# Recognising a helical surface on an HTH-type transcriptional regulator

A surface that mixes hydrocarbon with charge poses a problem for a binder, which must cover the nonpolar groups without stripping the polar ones of water and leaving them unpaired. The site studied here, on an HTH-type transcriptional regulator, was of this kind. Its helices displayed aliphatic and aromatic side chains among serine, arginine and acidic residues.

The target sequence, which may represent one domain of the protein: MELKPARKKFIQTWGALGSQWGINKTMAQIHALLMVSHEPISMEDIMEELHISRGNASMNLRALMDWGIVYKEYKAGERREFFTAEKDLDELAVKISRERSRREIKPALKVLKEVSVVEGDSAEEKHFSEQTKKLYDFVLKADNVLDRITEYKDNWLTQLMIKFIK

The starting design, an 84-residue minibinder: SDDEEKEKKFFEAKVEMLEIAMKYDASSPPSEIAKAGKKLLQDARDAGLSEDDVEEIMEQFLFILYIFMLSLSQFLAVFKLLTQ

The predicted pose of the binder on its target:
Amino acid sequence: MELKPARKKFIQTWGALGSQWGINKTMAQIHALLMVSHEPISMEDIMEELHISRGNASMNLRALMDWGIVYKEYKAGERREFFTAEKDLDELAVKISRERSRREIKPALKVLKEVSVVEGDSAEEKHFSEQTKKLYDFVLKADNVLDRITEYKDNWLTQLMIKFIK
Amino acid sequence: SDDEEKEKKFFEAKVEMLEIAMKYDASSPPSEIAKAGKKLLQDARDAGLSEDDVEEIMEQFLFILYIFMLSLSQFLAVFKLLTQ
């Protein structure tokens, strides 16, 4: 496959994948463009490539930097802002997992903990408290599994790949 | 050596994980994804990996699914089926 069609297909496909992380389509497309760019690219080039306004690009770039998956870079002698994406897939996966946990799992845990403390002793009230506590424990276990992997990220995937290459 | 053979078995498990990730998507029933995951774990056992190694493979599989494929609710459904 030639580079231009492959690049376009990647940006389109990655954009769809990013929406499953809970980010908007434009945010995902900017991220995809930065991931396949071999050099940092300027705000102006992002705007031109994706046909978006400066305000739209700036807002989404700030959101991507808040996720920790896009970085701002300086180039010597340039006044323009340049951007690059995290290229290490292990690090990228860890950062996405941390942010999804912060946005999806942690709020669910907070709500489950709060609502499980029910006043009253009726069978209905006791059942609700017991069920929400069980759900809290289950969601916490899942979050703990994800947290263990994010703690190992630099060691386990990279080291395994290095050993296979050698 | 034993270390090289173990690394080969882990590599084969990772290939199988990627094949599952490419075969299924967010519209797939969690039970079908979990069935594929159980096969992945059984293949690792059949290859001679320890239960500690199989648990590590399960956790890596769940992580890849969450990051690349599943909503939180689908992930939790698959997580339940694989761990309980």

The binder met the target mainly through its third and fourth helices, with further contact from the first. Each candidate in this ranked series was compared with the parent sequence, meaning the best design up to that point. All structures and binding effects described here were inferred by computation, and none was measured.

## 1. Lysine 14 to glutamine

In the binder's first helix, lysine 14, which lay against target Leu160, was changed to glutamine. The change was predicted to be advantageous, and this candidate became the parent sequence. Gln14 kept the contact with Leu160, while binder Phe75 lost one with target Ala142. Removing a charge beside a nonpolar residue may have helped, but the contacts themselves did not explain the gain.

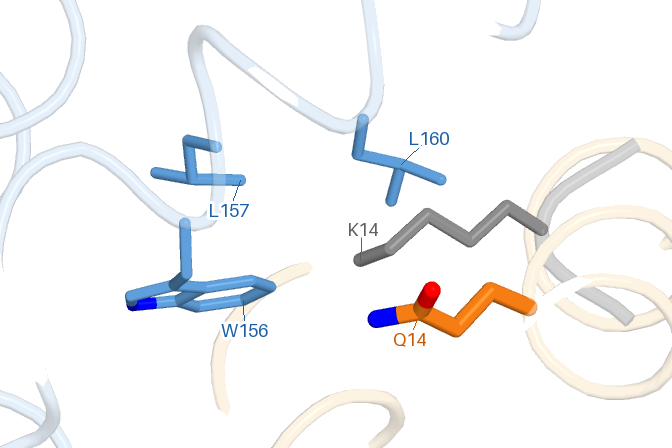
Binder lysine 14 to glutamine, with the old side chain in gray, the new one in orange, and target Trp156, Leu157 and Leu160 in blue. Throughout, dashed lines are the polar contacts of just the one model drawn; the text counts only contacts that most of the models share.

## 2. Phenylalanine 63 to valine

Phenylalanine 63, in the binder's third helix, was changed to valine. Its ring had touched target Ala93, Ser97, Leu146, Ile149 and Trp156. Predicted affinity was lower, and the parent sequence stood. Val63 reached only Leu146 and Ile149, which suggested that a short, branched side chain could not span the target helices as the ring had.

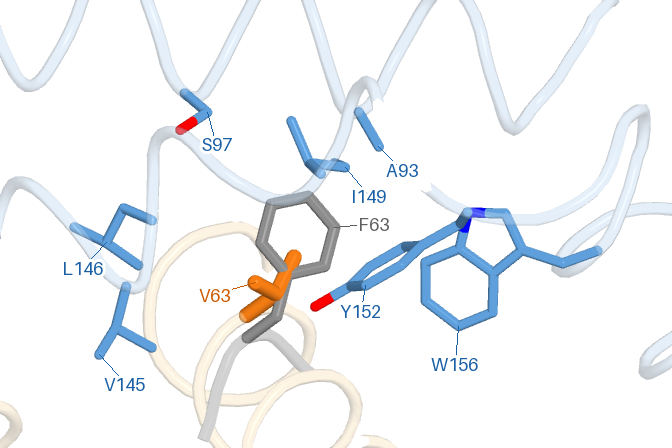
Phenylalanine 63 to valine, among target Ala93, Ser97, Leu146, Ile149 and Trp156.

## 3. Isoleucine 67 to threonine

One helical turn further along the binder, isoleucine 67 was changed to threonine. Ile67 had rested on target Ile96 and Ser97 and made a backbone hydrogen bond to target Trp21. The candidate outperformed the parent sequence in silico and replaced it.

Thr67 lost that hydrogen bond but kept both packing partners and added target Ala93. Its binder neighbour Tyr66 gained hydrogen bonds to target Glu104 and the backbone of Arg100. The smaller side chain probably let this stretch of helix settle more favorably.

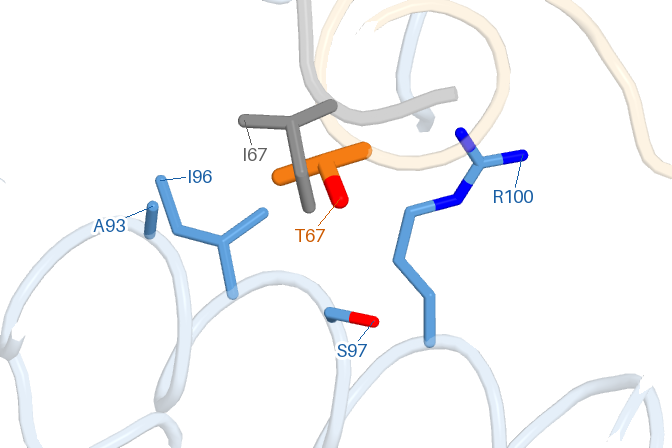
Isoleucine 67 to threonine, with target Ala93, Ile96, Ser97 and Arg100.

## 4. Glutamine 84 to arginine

The binder's C-terminal residue, glutamine 84, only grazed target Phe138 and was changed to arginine. Predicted affinity was essentially unchanged, so the change was not kept. Arg84 found no lasting partner, as might be expected of a chain end exposed to solvent.

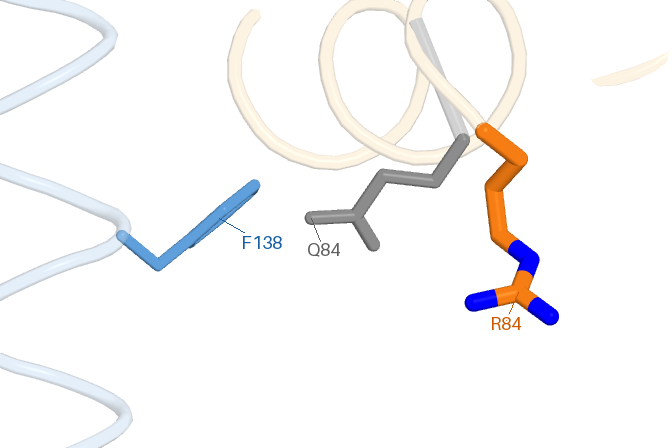
Glutamine 84 to arginine, with target Phe138.

## 5. Leucine 18 to isoleucine

Leucine 18 of the binder's first helix, in contact with target Leu160, Met161 and Phe164, was changed to isoleucine. The change was predicted to be tolerated, without benefit, and the parent sequence remained. Ile18 held Leu160 and Phe164 but gave up Met161. This nonpolar patch apparently accepted either branching pattern.

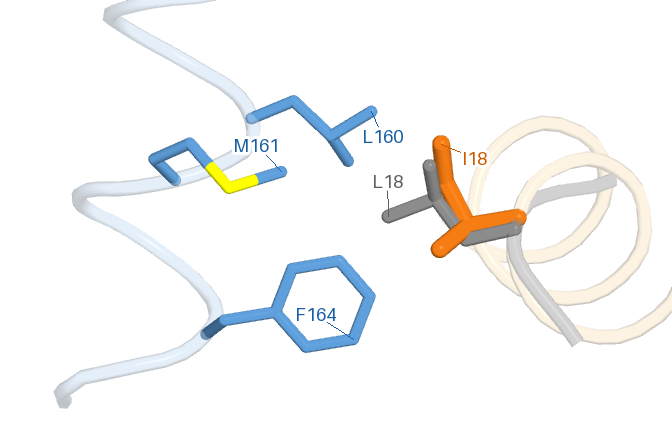
Leucine 18 to isoleucine, beside target Leu160, Met161 and Phe164.

## 6. Methionine 69 to glutamine

At the end of the binder's third helix, methionine 69, which brushed target Gln20, was changed to glutamine. The candidate roughly matched the parent sequence in silico and was set aside. Gln69 made the same glancing contact, so polarity seemed to matter little here. A new hydrogen bond between binder Glu59 and target Tyr152 brought no evident net gain.

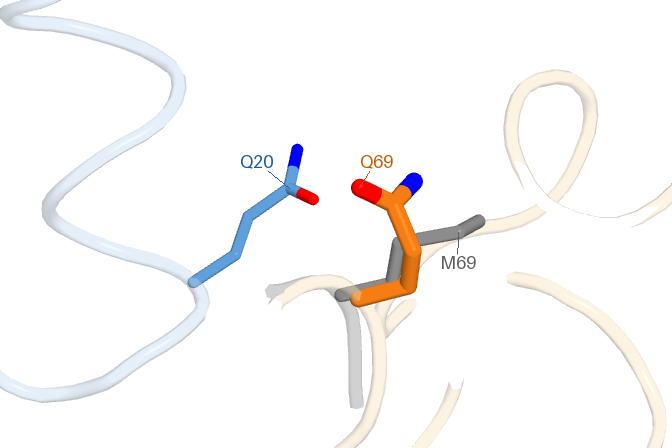
Methionine 69 to glutamine, near target Gln20.

## 7. Glutamine 60 to lysine and serine 71 to proline

This candidate changed glutamine 60 to lysine in the binder's third helix, and serine 71 to proline in the following loop. Gln60 had leaned on target Trp156, while Ser71 had skimmed target Gln20 and Arg100. Predicted affinity was higher, and both changes were carried forward.

Lys60 lay along target Ile149, Tyr152 and Trp156 and formed a salt bridge with Asp154. Binder Met17 also met Trp156, and Glu59 hydrogen-bonded to Tyr152. Pro71 stayed as peripheral as the serine. Lysine's hydrocarbon stem and charged tip plausibly suited an aromatic patch edged by an acid, although this pairing could not separate the two changes.

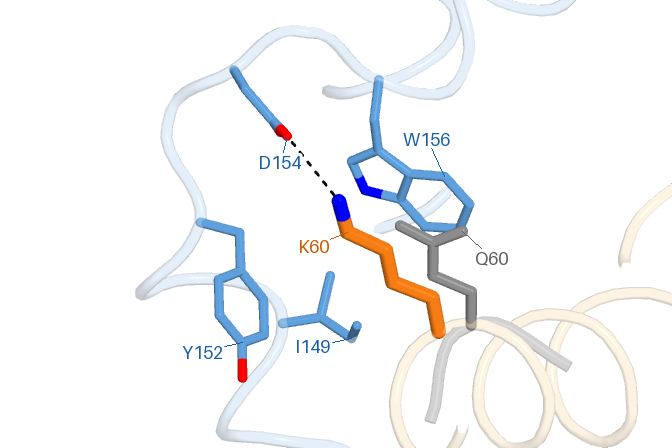
Glutamine 60 to lysine, with target Ile149, Tyr152, Asp154 and Trp156.

## 8. Glutamate 55 to histidine and threonine 67 to aspartate

Binder glutamate 55 was changed to histidine, and threonine 67 to aspartate. Glu55 had scarcely reached target Arg148, whereas Thr67 had sat against target Ala93, Ile96 and Ser97. Together the changes were predicted to be damaging, and neither was retained.

His55 remained marginal. Asp67 kept the threonine's neighbours and added hydrogen bonds, one from its backbone to target Trp21 and one to the backbone of Ser97, but binder Phe68 lost Ile96. The cost of partly burying a carboxylate may have outweighed those bonds, though a contribution from His55 could not be excluded.

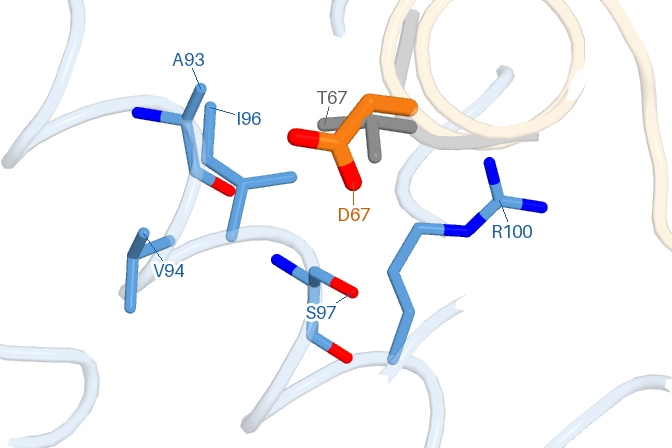
Threonine 67 to aspartate, among target Ala93, Val94, Ile96, Ser97 and Arg100.

## 9. Leucine 72 to tyrosine and phenylalanine 79 to glutamate

In the binder's fourth helix, leucine 72 was changed to tyrosine and phenylalanine 79 to glutamate. Leu72 had touched target Glu104 and Ile105, and Phe79 had covered target Phe138, Lys141, Ala142 and Val145. The candidate underperformed severely in silico and was discarded.

Tyr72 retained only Ile105, and Glu79 only Ala142. The salt bridge from binder Lys60 to target Asp154 also disappeared. Placing a charge on a largely nonpolar patch was a likely cause, but either change could have contributed.

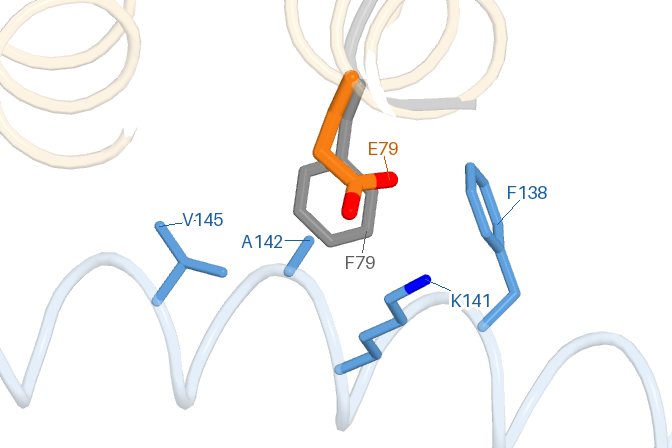
Phenylalanine 79 to glutamate, with target Phe138, Lys141, Ala142 and Val145.

## 10. Glutamate 56 to lysine and methionine 69 to lysine

Binder glutamate 56 and methionine 69 were both changed to lysine. Glu56 had rested on target Tyr152, close to the like charge of Asp154, and Met69 had just reached target Gln20. Predicted affinity stayed about level, and the parent sequence was kept. Lys56 only brushed Tyr152 and formed no salt bridge, while Lys69 remained at the margin. Any relief of repulsion may have been offset by lost packing, including that of binder Met17 and Met22.

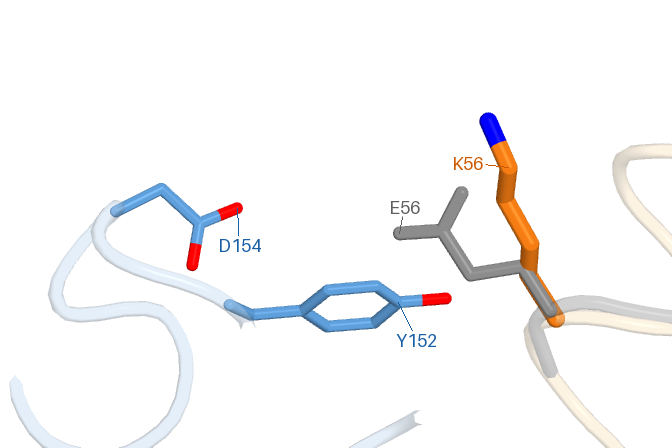
Glutamate 56 to lysine, near target Tyr152 and Asp154.

## 11. Lysine 60 to alanine

Binder lysine 60, which lay across target Ile149, Tyr152 and Trp156 and paired with Asp154, was changed to alanine. Predicted affinity was far lower, so lysine stayed. Ala60 touched only Trp156, and binder Glu59 lost its hydrogen bond to Tyr152. Because Pro71 was still present, this comparison isolated the importance of Lys60, which probably came from both its reach and its charge.

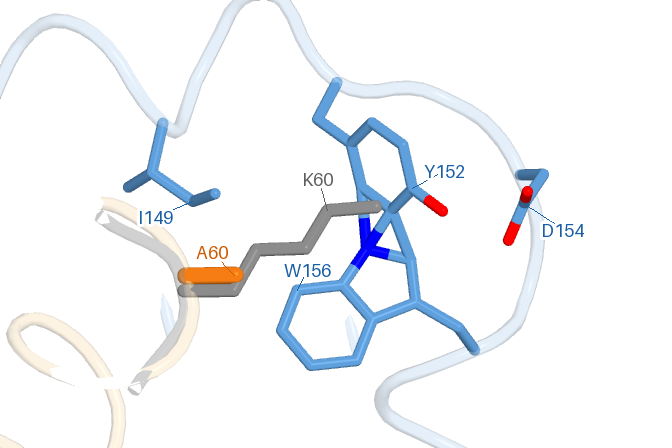
Lysine 60 to alanine, with target Ile149, Tyr152, Asp154 and Trp156.

## 12. Glutamine 14 to lysine and phenylalanine 79 to leucine

Binder glutamine 14, beside target Leu160, was returned to lysine. Phenylalanine 79, over target Phe138, Lys141, Ala142 and Val145, was changed to leucine. The combination was predicted to be damaging and was dropped. Lys14 still met Leu160, but Leu79 reached only Phe138 and Ala142. Reduced coverage may have mattered, yet lysine had already ranked below glutamine at position 14, so the loss could not be assigned to leucine alone.

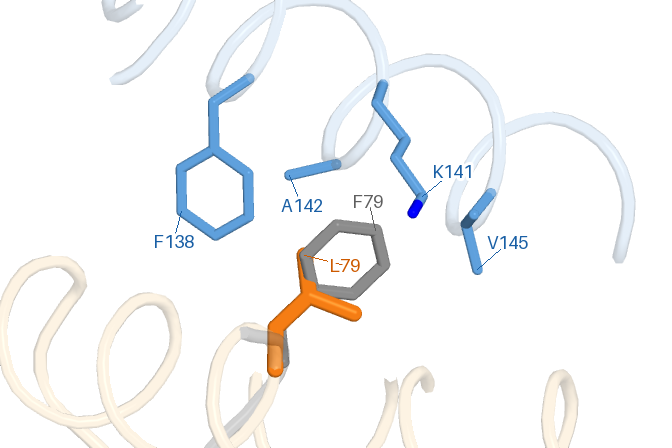
Phenylalanine 79 to leucine, beside target Phe138, Lys141, Ala142 and Val145.

## 13. Methionine 58 to lysine

Methionine 58, in the binder's third helix, had no persistent contact with the target and was changed to lysine. The change was predicted to be tolerated but offered no advantage, and it was not adopted. Lys58 likewise had no target partner, so its charge presumably remained in water.

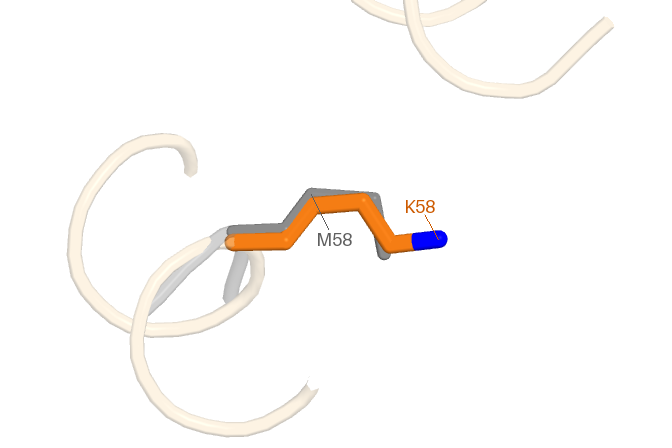
Methionine 58 to lysine, with no target residue close enough to be drawn.

## 14. Phenylalanine 75 to lysine

Phenylalanine 75 of the binder's fourth helix, which bore on target Leu146, was changed to lysine. In silico the candidate underperformed by a wide margin, leaving the parent sequence in place. Lys75 left Leu146 and formed a salt bridge with target Glu104, but also approached the positive charge of target Arg100. Binder Lys60 lost its pairing with Asp154. The new ion pair apparently could not repay the lost contacts and added repulsion.

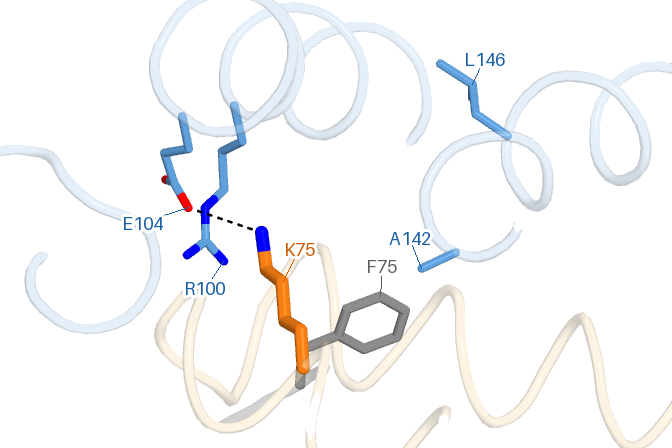
Phenylalanine 75 to lysine, with target Arg100, Glu104, Ala142 and Leu146.

## 15. Glutamate 56 to aspartate

Binder glutamate 56, against target Tyr152 and near Asp154, was shortened to aspartate. Predicted affinity hardly moved, and glutamate was retained. Asp56 hydrogen-bonded to Tyr152 and no longer crowded Asp154, while binder Met17 and Met22 lost their contacts with target Trp156 and Phe164, respectively. The gains and losses seemed to balance.

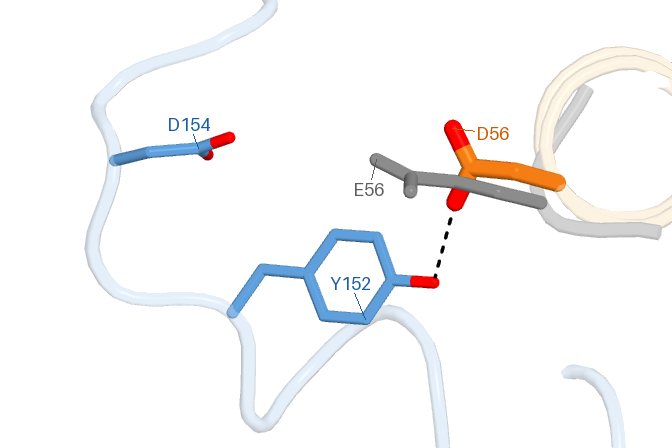
Glutamate 56 to aspartate, beside target Tyr152 and Asp154.

## 16. Threonine 67 to isoleucine

Binder threonine 67, seated against target Ala93, Ile96 and Ser97, was changed back to isoleucine. The reversal was predicted to be strongly damaging, and threonine stayed. Ile67 recovered the backbone hydrogen bond to target Trp21 but lost Ala93, and binder Phe68 parted from both Ala93 and Ile96. Taken with candidates 3 and 8, this suggested a site suited to a small, uncharged side chain that let its neighbours pack.

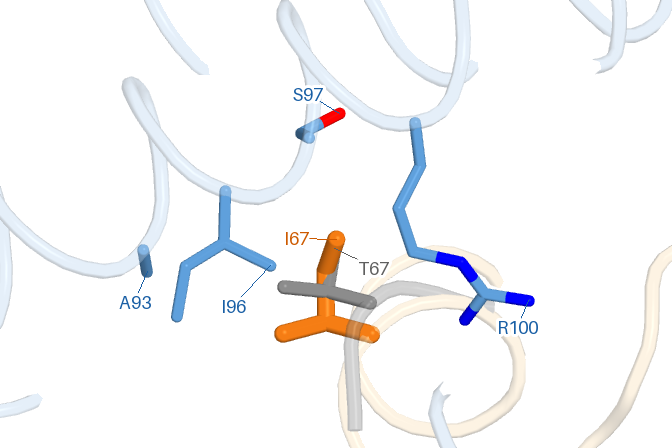
Threonine 67 to isoleucine, with target Ala93, Ile96, Ser97 and Arg100.

## 17. Phenylalanine 79 to serine

Binder phenylalanine 79, spanning target Phe138, Lys141, Ala142 and Val145, was changed to serine with no accompanying change. Predicted affinity was lower, and the parent sequence stood. Ser79 made only faint contact with Phe138. Binder Phe75 and Leu76 picked up target Ala142 and Val139, respectively, which may have partly compensated for the missing ring.

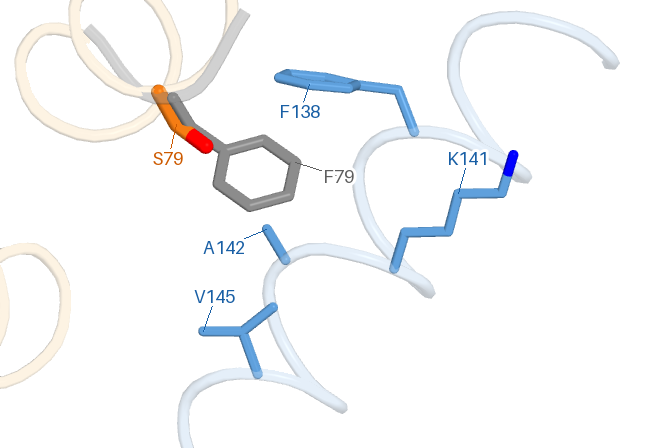
Phenylalanine 79 to serine, with target Phe138, Lys141, Ala142 and Val145.

## 18. Methionine 22 to tryptophan and phenylalanine 63 to methionine

Binder methionine 22 was changed to tryptophan, and phenylalanine 63 to methionine. Met22 had touched target Phe164, and Phe63 had met target Ala93, Ser97, Ile149 and Trp156. The candidate underperformed in silico and was not kept. Trp22 made no stable contact, Met63 lost Ser97, and binder Phe68 lost target Ile96. Both new residues were hydrophobic, so shape was the likelier difficulty, although their effects could not be separated.

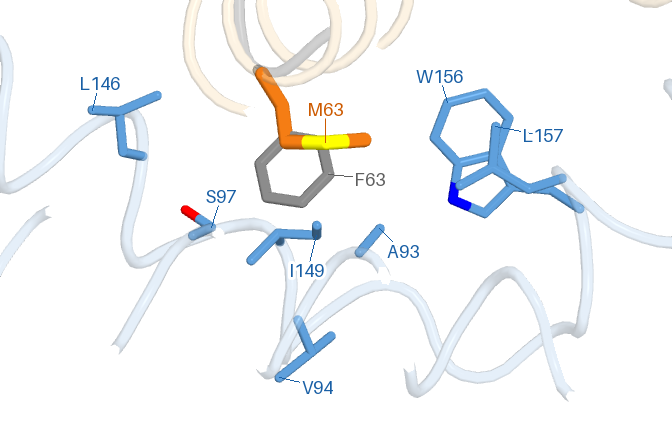
Phenylalanine 63 to methionine, among target Ala93, Ser97, Leu146, Ile149 and Trp156.

## The resulting design

Candidate 7 was the best overall, with a predicted affinity far higher than that of the start and a confidently modelled interface. It carried lysine 14 to glutamine, glutamine 60 to lysine, isoleucine 67 to threonine and serine 71 to proline.

Its sequence: SDDEEKEKKFFEAQVEMLEIAMKYDASSPPSEIAKAGKKLLQDARDAGLSEDDVEEIMEKFLFILYTFMLPLSQFLAVFKLLTQ

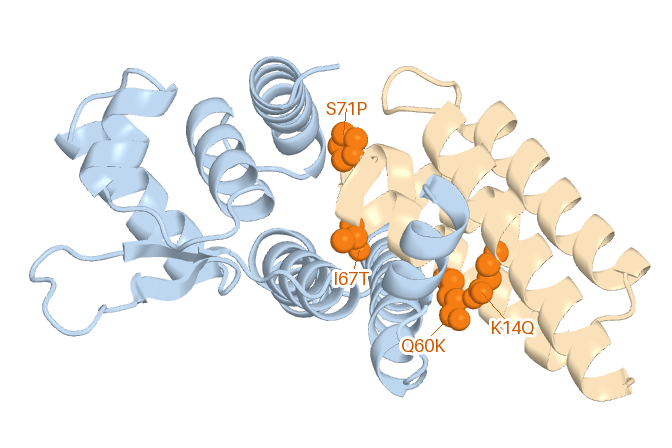
The whole final complex, with the target in pale blue, the binder in pale orange and the side chains that differ from the start as orange spheres.

## What the predictions favored

The modelled interface rested chiefly on the binder's third and fourth helices. The predictions favored phenylalanine at binder position 63, between the target helices bearing Ala93 and Ile149; at 75, against target Leu146; and at 79, over the target patch from Phe138 to Val145. Position 60 was best served by lysine, long enough to cross target Tyr152 and Trp156 and pair with Asp154. Position 67 favored small, neutral threonine, beside the hydrogen-bonding Tyr66.

The binder's first helix supplied mostly nonpolar contacts around target Leu160 and Phe164, with glutamine preferred to lysine at position 14. Binder positions 18, 56, 58, 69 and 84 tolerated the changes tried, while Pro71 was never tested alone.

The predictions argued against shrinking the binder's interfacial phenylalanines or exchanging them for charged residues, truncating Lys60, and placing a bulkier side chain or, less certainly, an acid at position 67. A new salt bridge accompanied a predicted gain only where nonpolar packing was preserved along with it.